The surface that this minibinder covered on its target, a bacterial phage virion morphogenesis protein, combined an exposed strand edge, helices rich in leucine, and neighbouring loops. All structures and binding effects described here came from computation, and none was measured.

Target sequence: MNKEFDELTGILKDLANLQGSELLTRANSNMASTLLKDIEDCFENESDAKGNKWAKRKDKKDHKLLFNTGDLGNHWDTKADNKGFFVFNNRGKSKSGFSYGLSHQFGSKNGIPARPFLPIKGETIQNAELNDEIKEKLLKELENTIKRALKISK

Starting binder, 92 residues: DDDDDEDDEGSLRFANLWVLVVLESLLEALDFLKRKKAEVESEEEEEEEEEVAEEIIAIVDALEEDVEENPGIESKASRRLIRRARRRVRRV

The binder laid a short strand against the target's F85 to V87, while its second and third helices met the target's helices. Each trial made one or two swaps in the best design so far, called the baseline.

## Trial 1: L17R and E45Q

Together, L17R and E45Q were computed to be strongly unfavorable. In the binder's second helix, L17 had nestled against the target's M31, F85 and L139; in the third, E45 had touched the target's F5. The variant could not be placed with confidence. A charge among nonpolar side chains was the likelier cause, though the swaps were not separated.

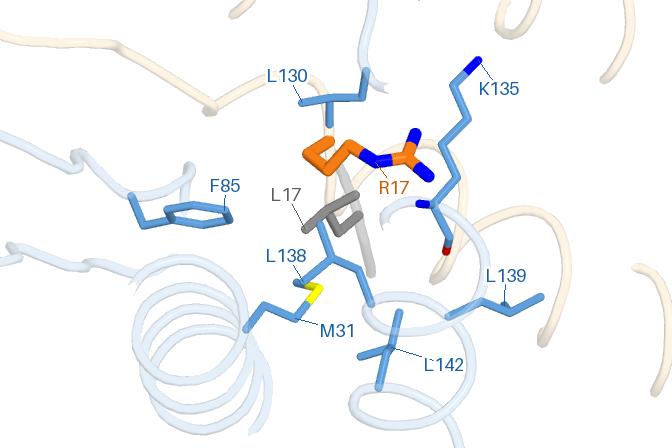
L17R near the target's M31, F85 and L139, with the old side chain gray, the new one orange and target residues blue. Throughout, dashed lines are the polar contacts of just the one model drawn; some don't hold up in repeat predictions, and the text doesn't count them.

## Trial 2: E44R

Predicted affinity fell with E44R. This third-helix glutamate had only grazed the target's M1, and arginine found no lasting partner. Elsewhere, the binder's N16 and L17 gained contacts, while its W18 and V52 lost the target's L18 and L8, respectively. These mixed changes offered no clear explanation.

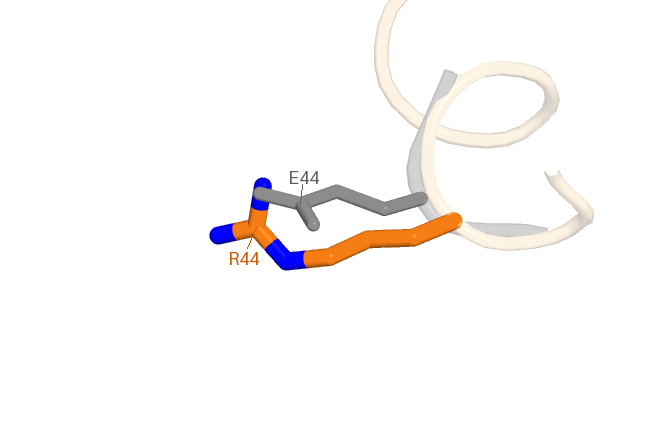
E44R, with the old binder laid onto the new pose and no target residue close enough to draw.

## Trial 3: E55S and I73V

The pair E55S and I73V scored below the baseline. Position 55, in the third helix, brushed the target only lightly with either side chain. In the binder's loop, valine kept isoleucine's contacts with the target's A128 and E129 and added L130. The binder's W18, however, lost the target's L18 and Q19, which may have mattered more.

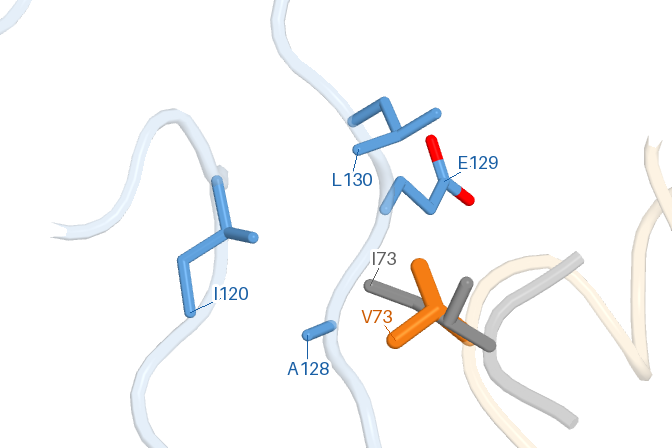
I73V beside the target's A128, E129 and L130.

## Trial 4: I73E

On its own, I73E brought a large predicted loss. Isoleucine had rested against the target's A128 and E129, and with glutamate no reliable pose emerged. The swap plausibly gave up nonpolar contact while setting one negative charge beside another.

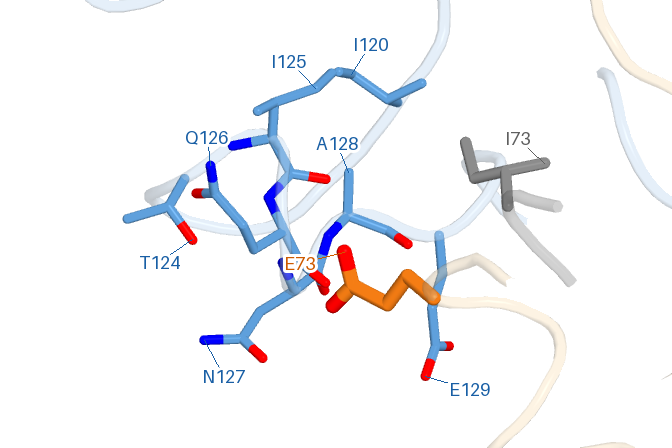
I73E laid onto the earlier design's pose, near the target's I125, A128 and E129.

## Trial 5: E6D and F14R

The predicted effect of E6D with F14R was strongly negative. E6, in the binder's first helix, had no persistent contact. F14, on its strand, had fitted among the target's L35, F85, V87 and L130 and formed a backbone hydrogen bond with F85. The variant's placement was uncertain, probably because arginine suited that oily pocket poorly, although it was not tried alone.

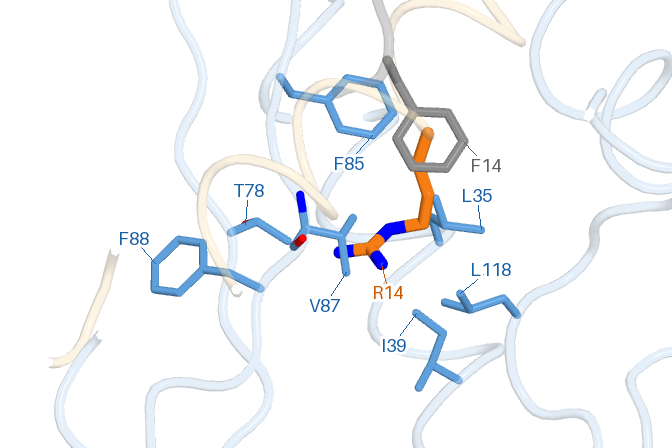
F14R laid onto the earlier design's pose, among the target's L35, F85 and V87.

## Trial 6: F14L and N70Q

Combining F14L with N70Q scored far below the baseline. No dependable complex was modelled. Leucine kept position 14 nonpolar but lacked the ring's broad face, so the pocket may have needed shape as well as hydrophobicity. The binder's loop residue N70 had touched the target's K83, and lengthening it could also have contributed.

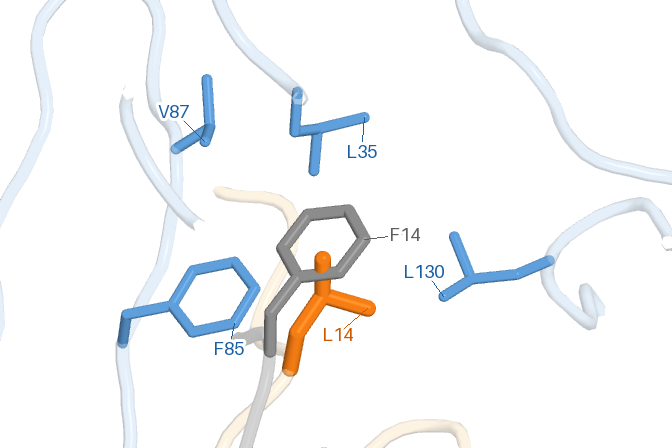
F14L with the target's L35, F85, V87 and L130.

## Trial 7: E74N

E74N was computed to be unfavorable. From the binder's loop, E74 had made a hydrogen bond to the backbone of the target's L130 and a salt bridge with its K135. Asparagine, shorter and neutral, could not supply that charge pairing, and the pose became uncertain.

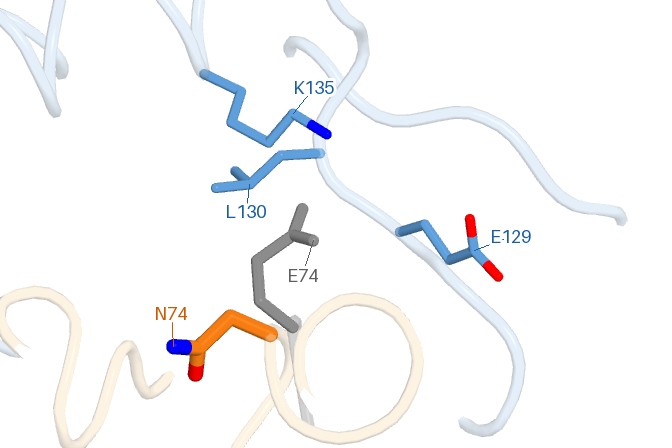
E74N near the target's E129, L130 and K135.

## Trial 8: D66F

Predicted affinity rose with D66F. In the third helix, aspartate had formed a hydrogen bond with the target's Q19; phenylalanine instead lay against both Q19 and the target's K83. Glutamine and lysine have methylene groups that a ring can cover, which may have outweighed the lost bond. The binder's W18 and N70 gave up contacts with the target's L18 and K83, respectively. This design became the baseline.

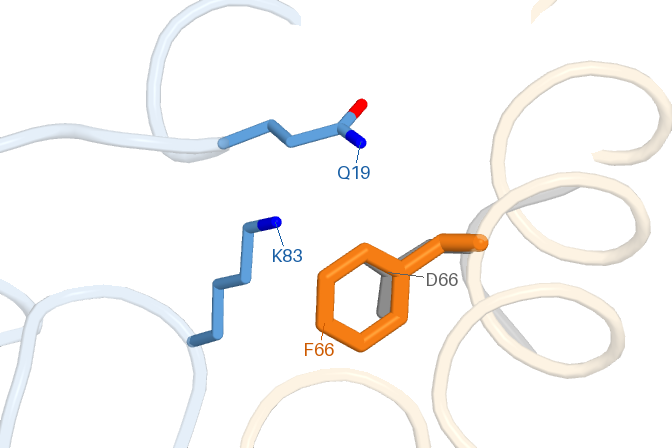
D66F beside the target's Q19 and K83.

## Trial 9: L12F and L26K

A large predicted loss followed L12F and L26K. The binder's strand residue L12 had shared a backbone hydrogen bond with the target's V87, its side chain meeting F98, L118 and I125. The binder's L26, in the second helix, had just skimmed the target's L12. No trustworthy pose remained. The ring may have crowded its site, but the added lysine could equally have interfered.

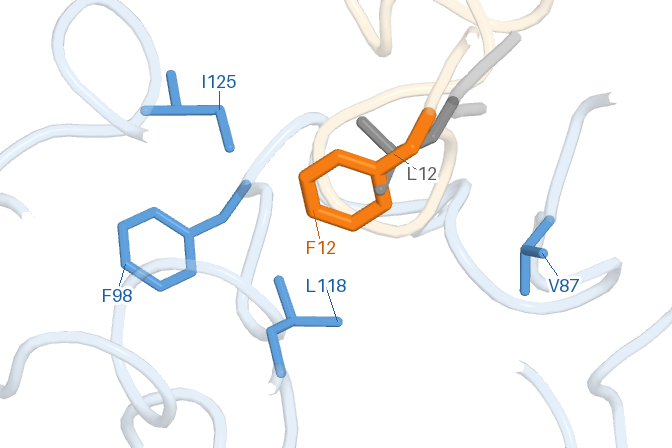
L12F among the target's V87, F98, L118 and I125.

## Trial 10: E74D

Predicted affinity fell sharply with E74D. Aspartate retained the charge that had paired with the target's K135, yet the binder had no well-defined placement. One methylene shorter, it perhaps could not reach both that lysine and the backbone of the target's L130.

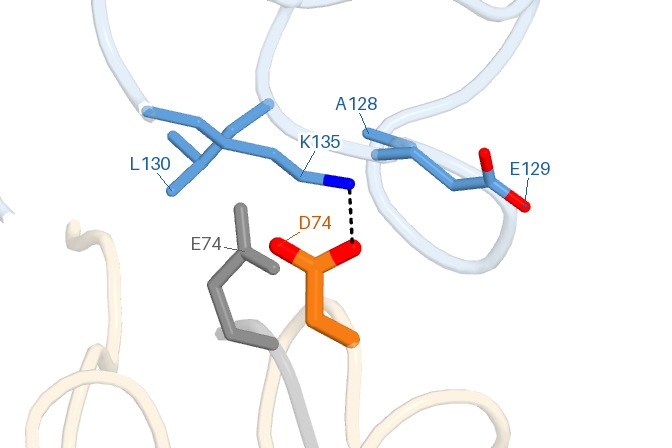
E74D near the target's L130 and K135.

## Trial 11: A29R

A29R scored well below the baseline. The small second-helix alanine had sat against the target's L8. A long, charged side chain probably could not be accommodated beside that leucine, and the modelled complex was unreliable.

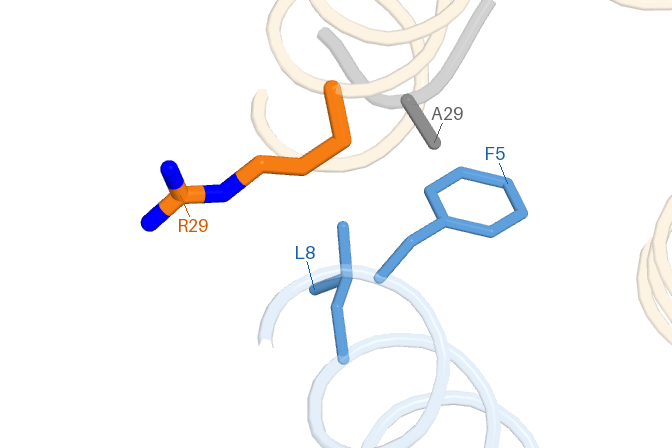
A29R next to the target's F5 and L8.

## Trial 12: E74T

For E74T, the predicted effect was strongly negative. Threonine offered neither glutamate's charge nor its length for engaging the target's L130 and K135, and the pose was again in doubt. All the replacements tried here were shorter, suggesting that reach mattered.

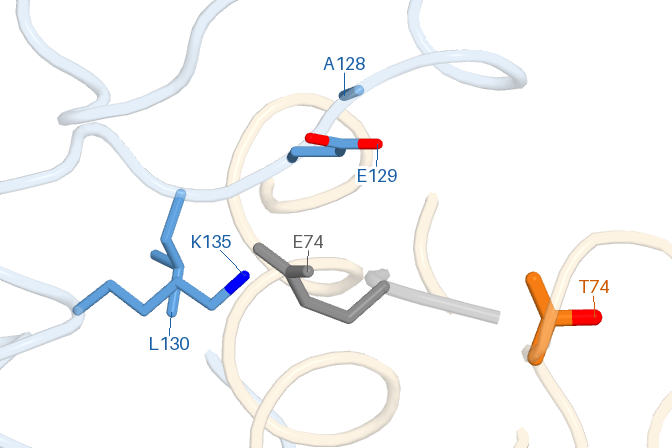
E74T laid onto the earlier design's pose, near the target's L130 and K135.

## Trial 13: L12R

L12R was computed to be highly unfavorable. It put a charge where the binder's leucine had met the target's F98, L118 and I125, and gave no credible pose. Arginine, like the phenylalanine tried earlier, is larger than leucine, consistent with a snug nonpolar site.

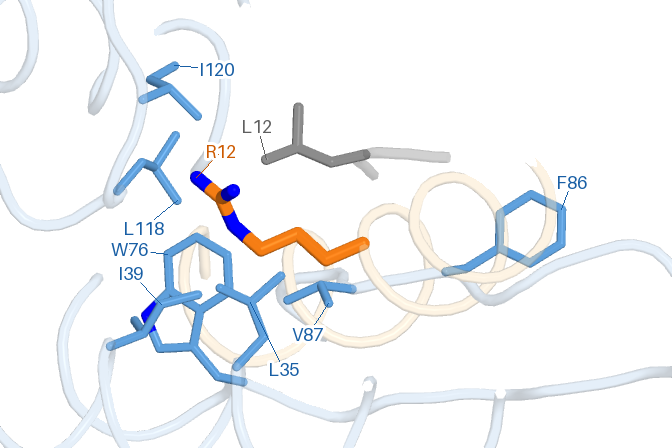
L12R laid onto the earlier design's pose, near the target's V87, L118 and I120.

## Trial 14: E9V and A15M

With E9V and A15M, predicted affinity dropped steeply. The binder's first-helix E9 had been in marginal contact with the target's S96 and F98, and its loop residue A15 with the target's K83 and G84. Such light contacts did not explain why the variant lacked a convincing pose.

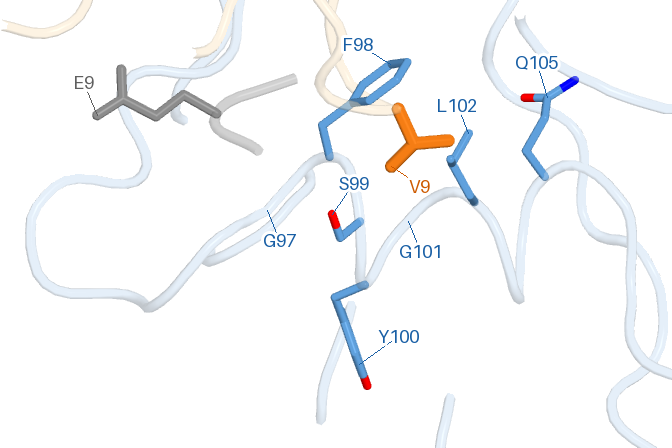
E9V laid onto the earlier design's pose, near the target's G97, F98 and S99.

## Trial 15: L26D and E48D

L26D together with E48D produced a large predicted loss. The binder's L26 had lain at the fringe of the target's L12, and its third-helix E48 against the target's F5. The variant could not be positioned reliably. Aspartate offers little nonpolar surface and is a poor helix former, so either swap might have been responsible.

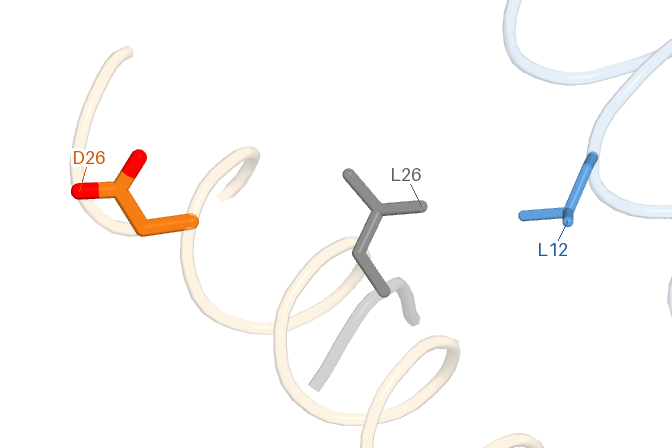
L26D laid onto the earlier design's pose, beside the target's L12.

## Trial 16: K36L and E48R

K36L together with E48R produced a large predicted gain. In the second helix, lysine had touched the target's M1 and formed a salt bridge with its E4; leucine instead leaned on the target's E4 and F5. Arginine at 48 kept the F5 contact and added a salt bridge with the target's D6.

Elsewhere, the binder's L17 gained the target's L138, and its S25 and L26 reached the target's L15, while its L33 and F66 lost the target's F5 and Q19, respectively. Nonpolar cover for F5 and a complementary charge for D6 may both have helped, but neither swap was isolated. Both were carried forward.

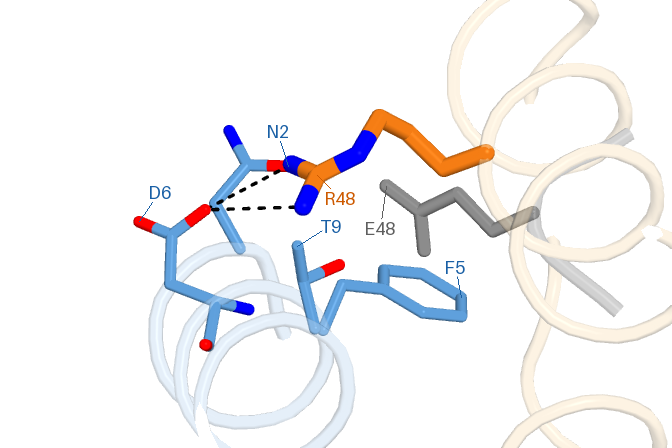
E48R with the target's N2, F5, D6 and T9.

## The resulting design

The best design overall carried K36L, E48R and D66F. It had a confidently modelled interface and far higher predicted affinity than the starting binder.

Final sequence: DDDDDEDDEGSLRFANLWVLVVLESLLEALDFLKRLKAEVESEEEEEREEEVAEEIIAIVDALEEFVEENPGIESKASRRLIRRARRRVRRV

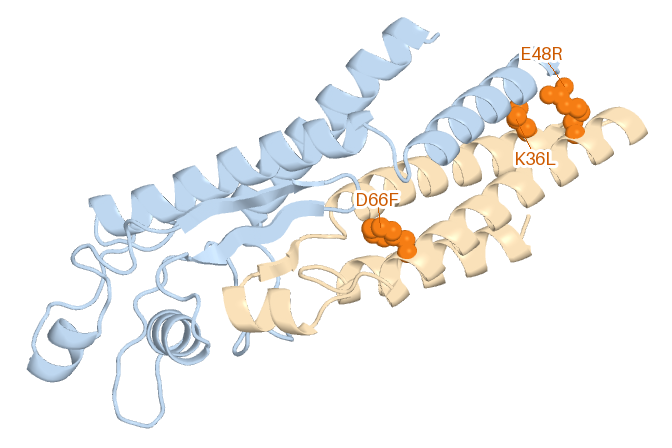
The whole final complex, with the target pale blue, the binder pale orange and the side chains that differ from the start as orange spheres.

## What the target wants

The predictions favored a binder strand paired with the target's F85 and V87, with leucine at binder position 12 and, less certainly, phenylalanine at 14. The binder's L17, W18, L20 and V21 formed a nonpolar face toward the target's helices, although only L17 was varied. In the binder's loop, the models preferred a nonpolar residue at 73 and a full-length glutamate at 74. Along its helices, they favored a small residue at 29, an aromatic ring at 66, and leucine at 36 combined with arginine at 48.

The changes to avoid, by these predictions, were charges at nonpolar contacts (binder positions 12, 29 and 73, and probably 14 and 17) and shorter side chains at 74. Light contact was no guarantee that a position could be swapped freely.